A binder that lies across β-strands has to suit a surface where greasy and polar groups sit side by side. It must cover aromatic and aliphatic side chains without leaving the neighbouring charges and hydroxyls buried and unpaired. The site on this toxin-antitoxin system YwqK family antitoxin, from Pedobacter petrophilus, posed that problem for a nanobody. No experiments were involved: all structures and effects on binding were computational predictions.

Target sequence: MMLSLNGKYLNGKYKIPLDEKIYALYNIKNGMITGDAFWYTNGGHLECKLEYKRGVCNGLKENFDNDGKVWLRQEYKNGKQDGLSEMYSNGLLNIKSEYKKGKRDGKQISYSSGKLISETEY

Starting nanobody: QVQLVESGGGLVQAGGSLRLSCVVSGSTLSNNIMGWYRQAPGKQRELVAAIADGDETYYVDSVKGRFTISKDNAKKTVYLQMNSLKPEDTADYFCNLWEQDGPHRSVWGQGTQVTVSS

Predicted complex (target, then binder):
Amino acid sequence: MMLSLNGKYLNGKYKIPLDEKIYALYNIKNGMITGDAFWYTNGGHLECKLEYKRGVCNGLKENFDNDGKVWLRQEYKNGKQDGLSEMYSNGLLNIKSEYKKGKRDGKQISYSSGKLISETEY
Amino acid sequence: QVQLVESGGGLVQAGGSLRLSCVVSGSTLSNNIMGWYRQAPGKQRELVAAIADGDETYYVDSVKGRFTISKDNAKKTVYLQMNSLKPEDTADYFCNLWEQDGPHRSVWGQGTQVTVSS
Repeated sequence: MMLSLNGKYLNGKYKIPLDEKIYALYNIKNGMITGDAFWYTNGGHLECKLEYKRGVCNGLKENFDNDGKVWLRQEYKNGKQDGLSEMYSNGLLNIKSEYKKGKRDGKQISYSSGKLISETEY
Repeated sequence: QVQLVESGGGLVQAGGSLRLSCVVSGSTLSNNIMGWYRQAPGKQRELVAAIADGDETYYVDSVKGRFTISKDNAKKTVYLQMNSLKPEDTADYFCNLWEQDGPHRSVWGQGTQVTVSS
């Protein structure tokens, strides 16, 4: 997706209101989101951070709780989940899942208080 | 066009229960993170619970053991079962969808008010 204004592709850092409750901070090069993008509530709380390469999600996506701790970390390749998805509760790994090309593919491991409690194959 | 509509809020006495519903149109629940947030008067909106693809769940400490998030993919509905309600749970409750594929947009509902009286 190529972002433009007045017929010219955007370059630079942009603060984009997404709706009345949240805004994004983007780095844009030749109309393509690149590097780290950030989503904040209007109160300034970081909700999500996502790595982009040439307009496409590629790298880590992290969602943050009210205390600024990561509660969900997911790997992306070429715009799709590919790799690990890890959900945390109070800094402890709660669920770890494997994804390929946007779909669960591999193991899902659940933990309770740091102890493995189940394992499922997908 | 993705839209979220919350329902199930109301007035309840402390110790009581409510079940909130969030109906999603214009998308599916699969490959999306669904969440419930709340905002009390004069306070910032805060995450309450979230459910990811594969039914991974997250809860803030203040609601663990009392609230349960769930979803029904066929009905495109996300639920928040709230038990043992306390006056401090009083807030507007908002449903949220984060797209995990494509543009990764965040979509919000209009909210439903929950009031817990002592």

Residues are numbered sequentially along each chain, not by an antibody scheme. Every substitution was made in the nanobody, and each variant was built on and compared with the reference, the best design up to that point.

The first variant was Y58I+Q100H. Tyr58, in CDR2, had packed against target Trp71, Tyr88 and Ser89, and the backbone of Gln100, in CDR3, had hydrogen-bonded to target Tyr76. The pair was predicted to weaken binding. No reliable bound arrangement emerged, so neither new side chain could be assigned contacts or blame.

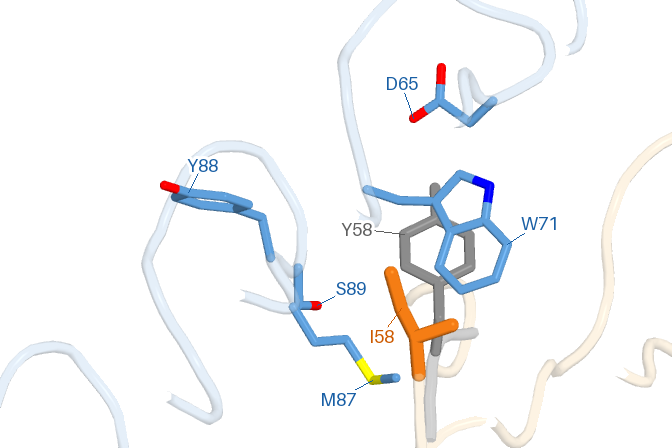
Y58I near target Trp71, Tyr88 and Ser89, with the old side chain gray, the new one orange and target residues blue. Here and below, any dashes link polar atoms that lie close in one sampled model; only those that persist from model to model count as bonds in the text.

E56T+Y58L replaced the same tyrosine along with CDR2's Glu56, which had lain against target Met87 and Ile95 and hydrogen-bonded to Ser97. Predicted binding was weaker. The nanobody's placement was again uncertain; shrinking both side chains may have left too little to cover the target's strands.

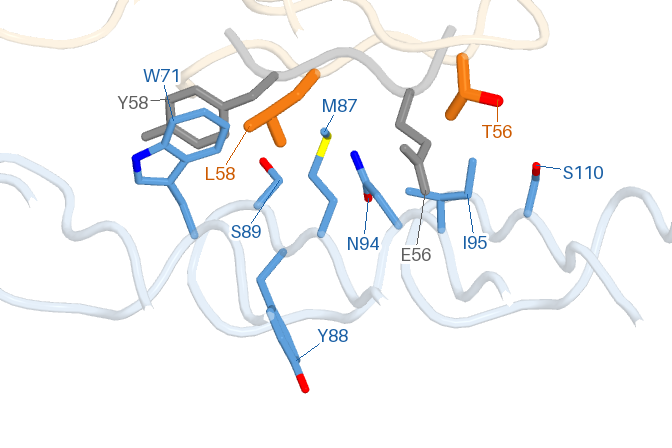
E56T and Y58L with target Trp71, Met87, Tyr88 and Ile95.

In T57I+Y58S, the tyrosine changed together with Thr57, which had only grazed target Met87, Asn94 and Ile95. This was predicted to be damaging, and the complex could not be modelled with confidence. All three variants had removed the ring beside target Trp71, a plausible common cause, although none had done so in isolation.

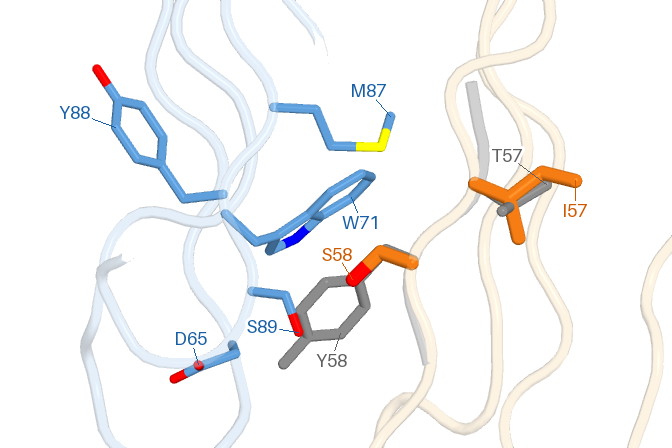
T57I and Y58S, overlaid on the reference pose, near target Asp65, Trp71 and Met87.

E56R reversed the charge of the glutamate that had touched target Met87, Ile95 and Ser97. It was predicted to strengthen binding greatly. Arg56 still packed on Met87 and Ile95, reached Gln108, and hydrogen-bonded to Tyr99 and to both side chain and backbone of Ser85, all on the target. Nanobody Ile33 also gained contact with target Trp71, and Asp53 a hydrogen bond to target Tyr99. Arginine probably suited the spot because its long stem could cover nonpolar groups while its tip donated several hydrogen bonds. This variant became the reference.

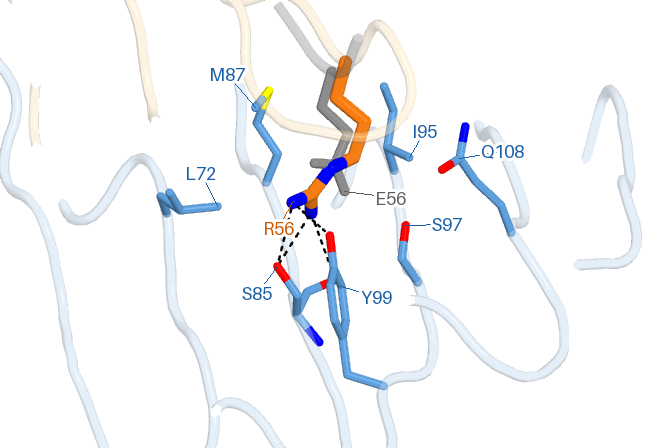
E56R among target Ser85, Met87, Ile95, Tyr99 and Gln108.

D101Y altered a CDR3 aspartate that had brushed target Tyr76, Gly79, Lys80 and Gln81. The modelled interface deteriorated sharply. Tyr101 packed on target Gly79 and Lys80, but distant hydrogen bonds disappeared, from Asp53 to target Tyr99 and from Tyr58 to target Asp65. The ring may have shifted the nanobody, and it also removed a negative charge near a lysine.

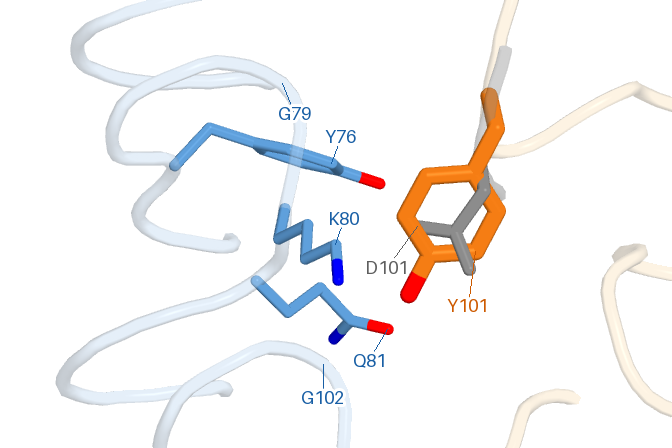
D101Y beside target Gly79, Lys80 and Gln81.

I33D+G54F changed CDR1's Ile33, which had rested on target Trp71 and Leu72, and CDR2's Gly54, whose backbone had hydrogen-bonded to target Gln108. Binding was predicted to weaken. Asp33 formed a salt bridge with target Lys61 and a hydrogen bond to Gln74, and Phe54 lay against target Arg104. However, Arg56 lost its bonds to target Ser85 and Tyr99, and framework Asp61 its bond to target Asn90. The new contacts apparently did not repay those they displaced.

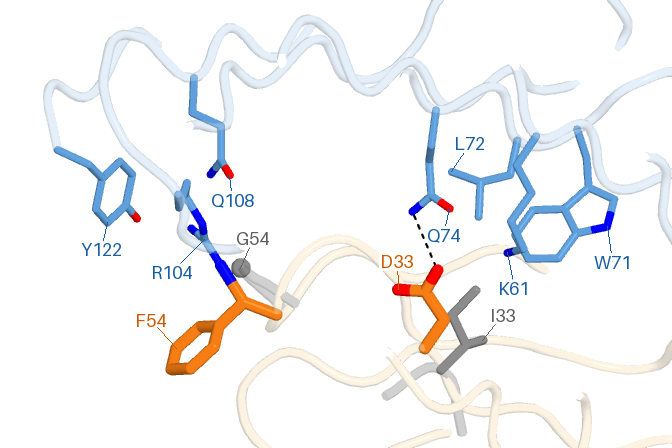
I33D and G54F with target Lys61, Trp71, Leu72, Gln74 and Arg104.

T57P+D101S involved two lightly engaged residues, Thr57 near target Met87 and Asp101 near target Lys80. Together the substitutions were predicted to be damaging. Pro57 scarcely met Met87, Ser101 had no lasting partner, and Arg56 again lost its bonds to target Ser85 and Tyr99, though Asp55 gained a salt bridge to target Arg104. Proline may have distorted the backbone next to Arg56, but the lost charge at 101 could also have mattered.

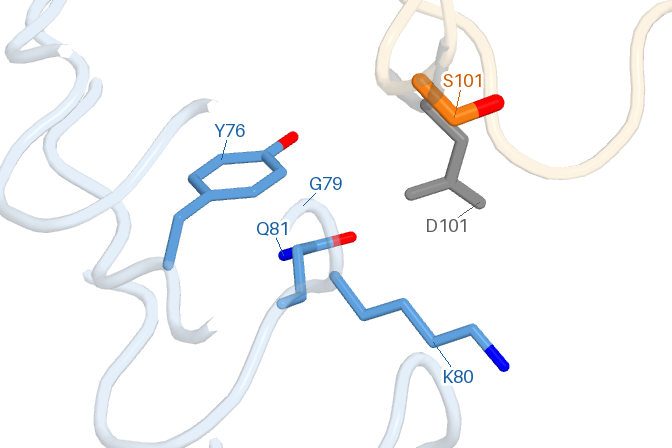
D101S near target Tyr76, Gly79, Lys80 and Gln81.

I33Y+S106K enlarged the isoleucine lying on target Trp71 and Leu72, and a CDR3 serine at the fringe of target Asp19 and Ile22. Predicted binding was much weaker. With no trustworthy model of the complex, crowding by either larger side chain remained a conjecture.

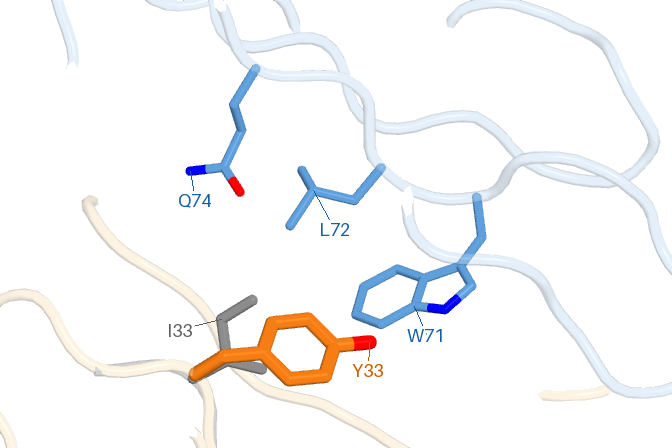
I33Y, superimposed on the reference pose, beside target Trp71, Leu72 and Gln74.

D53V+G54L placed aliphatic side chains in CDR2, where Asp53 had hydrogen-bonded to target Tyr99 and the Gly54 backbone to target Gln108. The change was predicted to be severely damaging, and no definite binding mode was found. Greasy groups were probably a poor match for this polar edge of the site, although the two effects could not be separated.

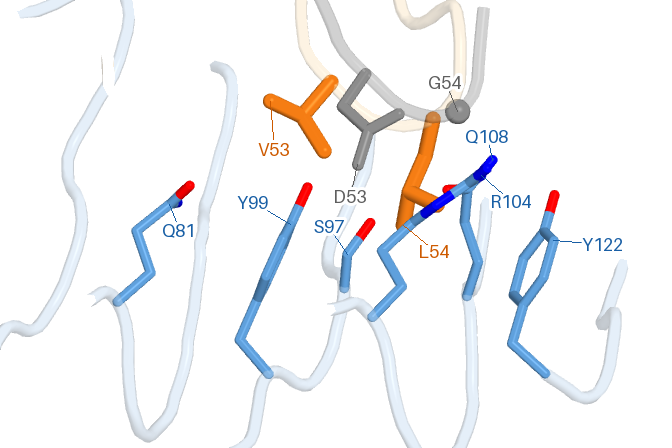
D53V and G54L, laid onto the reference pose, near target Tyr99, Arg104 and Gln108.

A50V added two methyl groups to a CDR2 alanine that had packed on target Trp71. The modelled interface deteriorated. Val50 still touched the tryptophan, and Tyr58 gained contact with target Tyr88, but Ile33 came away from target Trp71 and Leu72. The branched side chain seemed to act as a wedge where alanine had allowed a close approach.

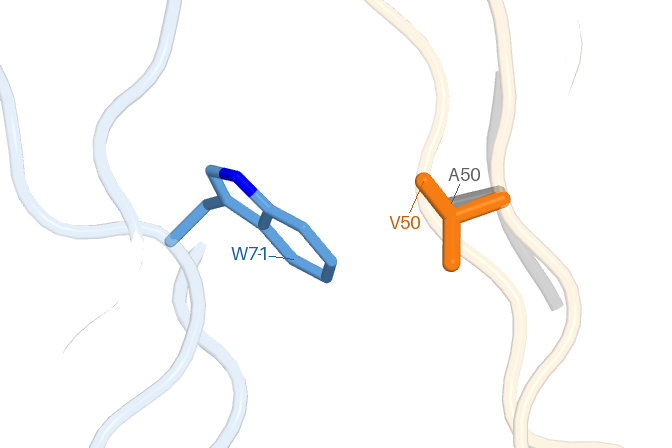
A50V against target Trp71.

T57F+D101V returned to the threonine skirting target Met87, Asn94 and Ile95 and the aspartate near target Lys80. It was predicted to weaken binding. Even phenylalanine only skimmed those three residues, and Val101 found no steady partner. Hydrogen bonds from Asp53 to target Tyr99 and from Tyr58 to target Asp65 vanished, as they had with D101Y, hinting that losing the aspartate contributed.

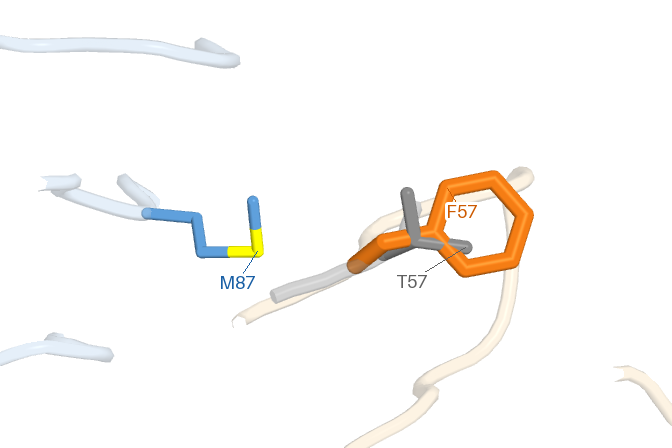
T57F next to target Met87.

Y58F+W98Q removed the hydroxyl from Tyr58, which in this reference packed on target Asp65 and Trp71 and hydrogen-bonded to Asp65. It also replaced CDR3's Trp98, which had lain against target Trp39, Glu47 and Cys48. Predicted binding was stronger. Phe58 preserved the ring's packing, while Gln98 kept contact with target Trp39 and hydrogen-bonded to target Lys61 and Asn63. An amide may have suited those polar neighbours better than an indole did, though the pair alone could not establish this. Both substitutions passed into the new reference.

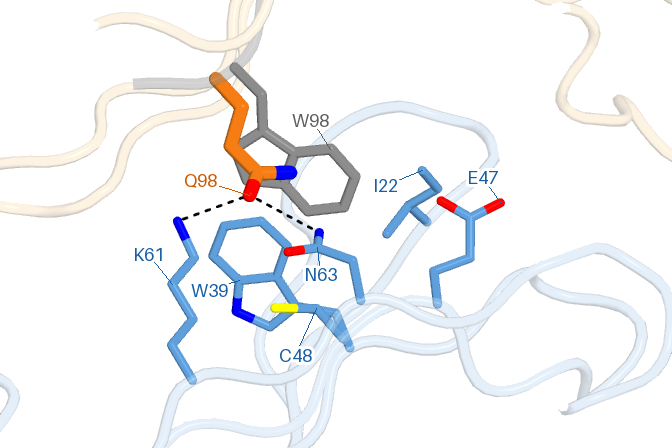
W98Q with target Trp39, Glu47, Cys48, Lys61 and Asn63.

G54P+T57Q changed two CDR2 residues then in marginal contact, Gly54 with target Arg104 and Gln108, and Thr57 with target Met87, Asn94 and Ile95. The pair was predicted to be tolerated, with essentially no change. Pro54 had no persistent partner and Gln57 merely grazed Met87. Some contacts lapsed, including the bond from Asp53 to target Tyr99, and the model did not reveal why this cost so little. Glycine was evidently dispensable at 54, but the reference was kept.

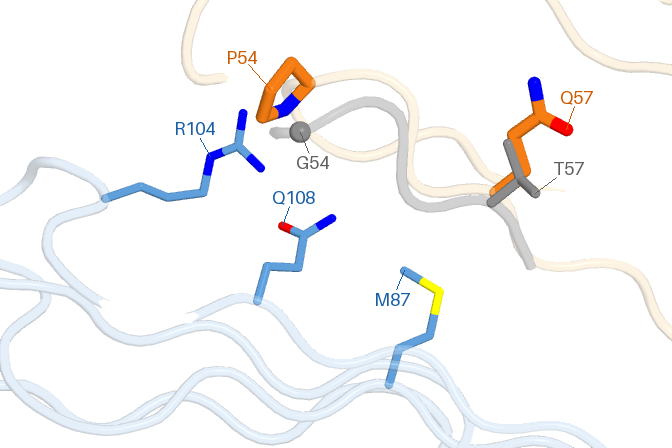
G54P and T57Q near target Met87, Arg104 and Gln108.

D53A removed a carboxylate that had hydrogen-bonded to target Tyr99 and formed a salt bridge with target Arg104. Predicted binding was weaker. Ala53 hardly reached Tyr99, and Arg56 no longer packed on target Gln108. The aspartate had probably helped to offset the positive charges of nanobody Arg56 and target Arg104.

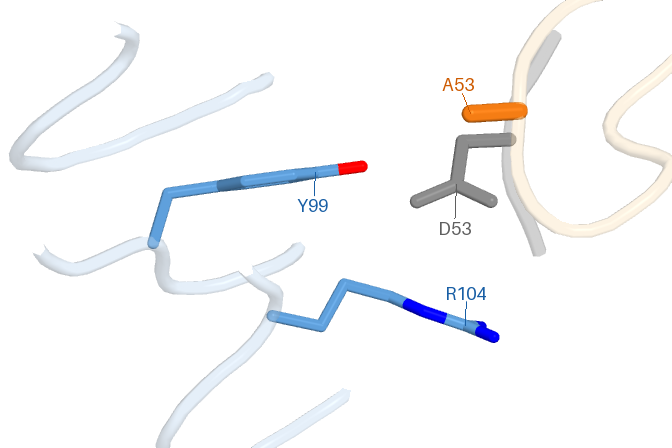
D53A with target Tyr99 and Arg104.

F58R+S106F replaced Phe58, which had packed on target Asp65 and Trp71, and Ser106, which by then touched target Trp39. Predicted binding was about the same. Arg58 formed a salt bridge with target Asp65, packed on Trp71 and Met87, and hydrogen-bonded to the Tyr88 backbone, while Phe106 covered target Ile22 and Trp39. Losses elsewhere, including the backbone bond from framework Leu47 to target Asn66, may have cancelled these gains. Arginine's long, flat-ended side chain appeared able to stand in for a ring, but neither substitution was retained.

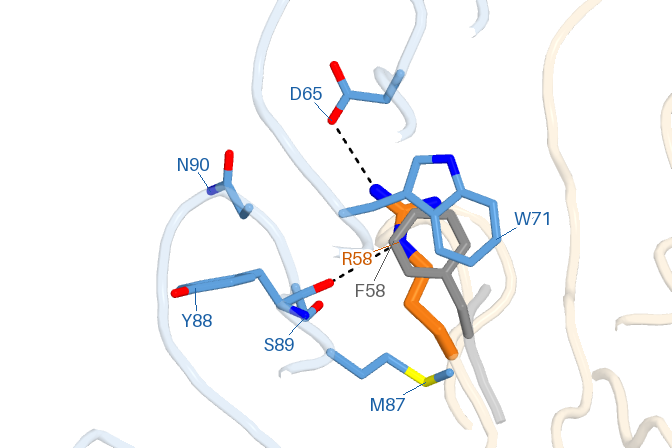
F58R among target Asp65, Trp71, Met87 and Tyr88.

T57V+H104F paired the peripheral threonine with CDR3's His104, which had packed on target Trp39, Leu50, Cys57 and Tyr76 and hydrogen-bonded to Lys61. The combination was predicted to be advantageous. Phe104 lay against all five residues, whereas Val57 remained at the margin. Asp101 gained a salt bridge to target Lys80, although Asp53 lost its polar contacts and Ile33 left target Leu72. A nonpolar ring in a largely hydrophobic pocket was the likelier explanation, but it was not tested alone. This variant became the reference.

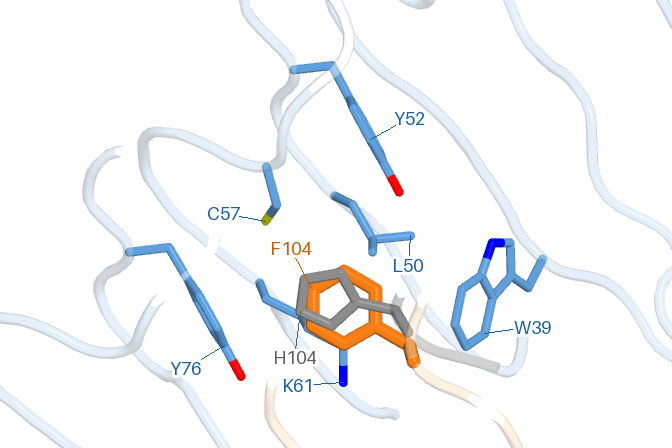
H104F with target Trp39, Leu50, Tyr52, Cys57, Lys61 and Tyr76.

A52L+S106T altered CDR2's Ala52 and CDR3's Ser106, neither of which had a steady target contact in this reference. The modelled interface deteriorated. Yet Leu52 packed on target Trp71, Leu72 and Met87, Thr106 hydrogen-bonded to target Asp19, and Gln98 regained bonds to target Lys61 and Asn63 that had lapsed. The contacts did not explain the outcome.

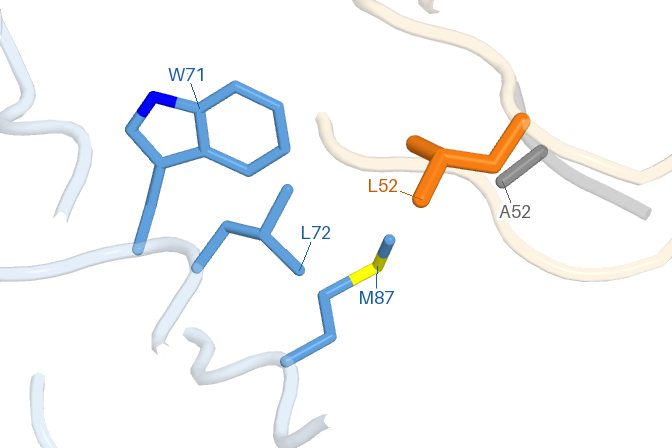
A52L beside target Trp71, Leu72 and Met87.

F58Y restored the hydroxyl to the ring packed on target Asp65, Trp71 and Met87. It was predicted to be tolerated, with no clear gain or loss. Tyr58 hydrogen-bonded to Asp65 and stayed on Trp71 and Met87, so the bond perhaps only repaid the cost of shedding water. This neutrality also suggested that W98Q had driven the earlier gain from Y58F+W98Q. The reference kept Phe58.

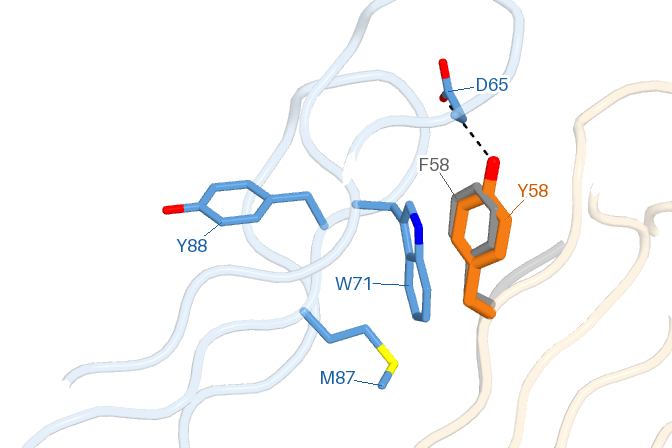
F58Y with target Asp65, Trp71, Met87 and Tyr88.

A52L+F58Y combined substitutions at the uncontacted alanine and at the ring lying on target Asp65, Trp71 and Met87. It was predicted to weaken binding. Leu52 again packed on target Trp71, Leu72 and Met87, while Tyr58 bonded to Asp65 but left Met87. Asp53 and Asp55 gained salt bridges to target Arg104, and Gly54 lost its backbone bond to target Gln108. Since F58Y alone had been neutral, leucine was the probable cause, perhaps by overfilling the space around the tryptophan.

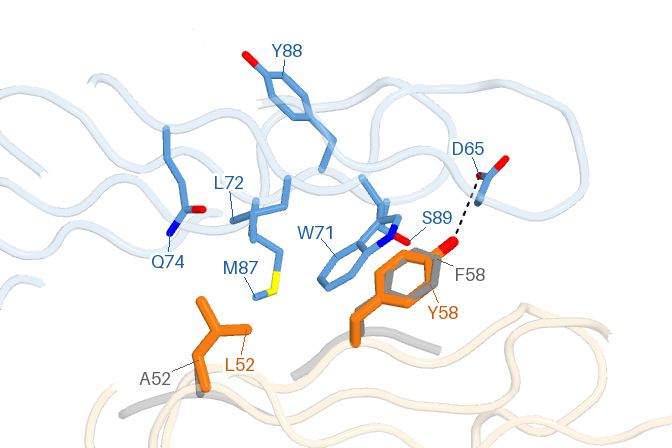
A52L and F58Y with target Asp65, Trp71, Leu72 and Met87.

The best design overall was therefore E56R+T57V+Y58F+W98Q+H104F. Its interface was modelled with confidence, and its predicted binding was far stronger than that of the starting nanobody.

Final nanobody: QVQLVESGGGLVQAGGSLRLSCVVSGSTLSNNIMGWYRQAPGKQRELVAAIADGDRVFYVDSVKGRFTISKDNAKKTVYLQMNSLKPEDTADYFCNLQEQDGPFRSVWGQGTQVTVSS

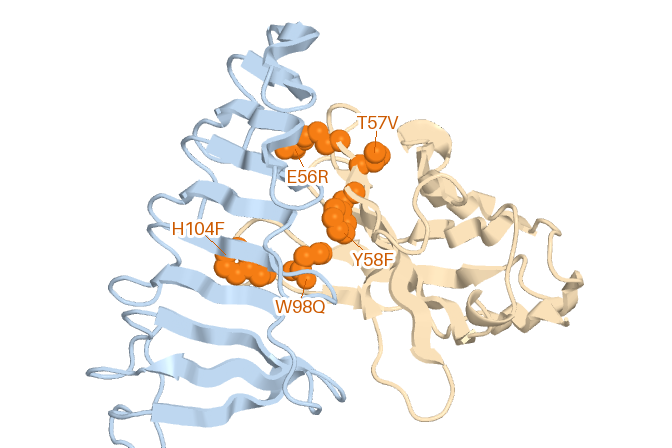
The whole final complex, with the target pale blue, the nanobody pale orange and side chains that differ from the start as orange spheres.

Taken together, the predictions favored a binder with three main anchors. The best supported was arginine at 56, spanning target Met87 and Ile95 to hydrogen-bond with Ser85 and Tyr99. Position 58 needed a broad side chain over target Trp71, with phenylalanine and tyrosine equivalent and arginine workable in one pairing. At 104, phenylalanine was favored in the pocket of target Trp39, Leu50, Cys57 and Tyr76, on the evidence of a double substitution. Around these anchors, the models preferred aspartate at 53 near target Arg104, aspartate at 101 near target Lys80 and, less certainly, glutamine over tryptophan at 98. Framework Glu46 and Leu47 added hydrogen bonds to target Asn66, while position 57 made little direct contact whatever its side chain.

The predictions disfavored enlarging the alanines at 50 and 52 near target Trp71, and removing either aspartate. Variants with isoleucine, leucine or serine at 58, phenylalanine or leucine at 54, or aspartate or tyrosine at 33 also fared worse, though always with a second substitution. On this surface, an added contact was often no gain in predicted binding, particularly when it disturbed those already in place.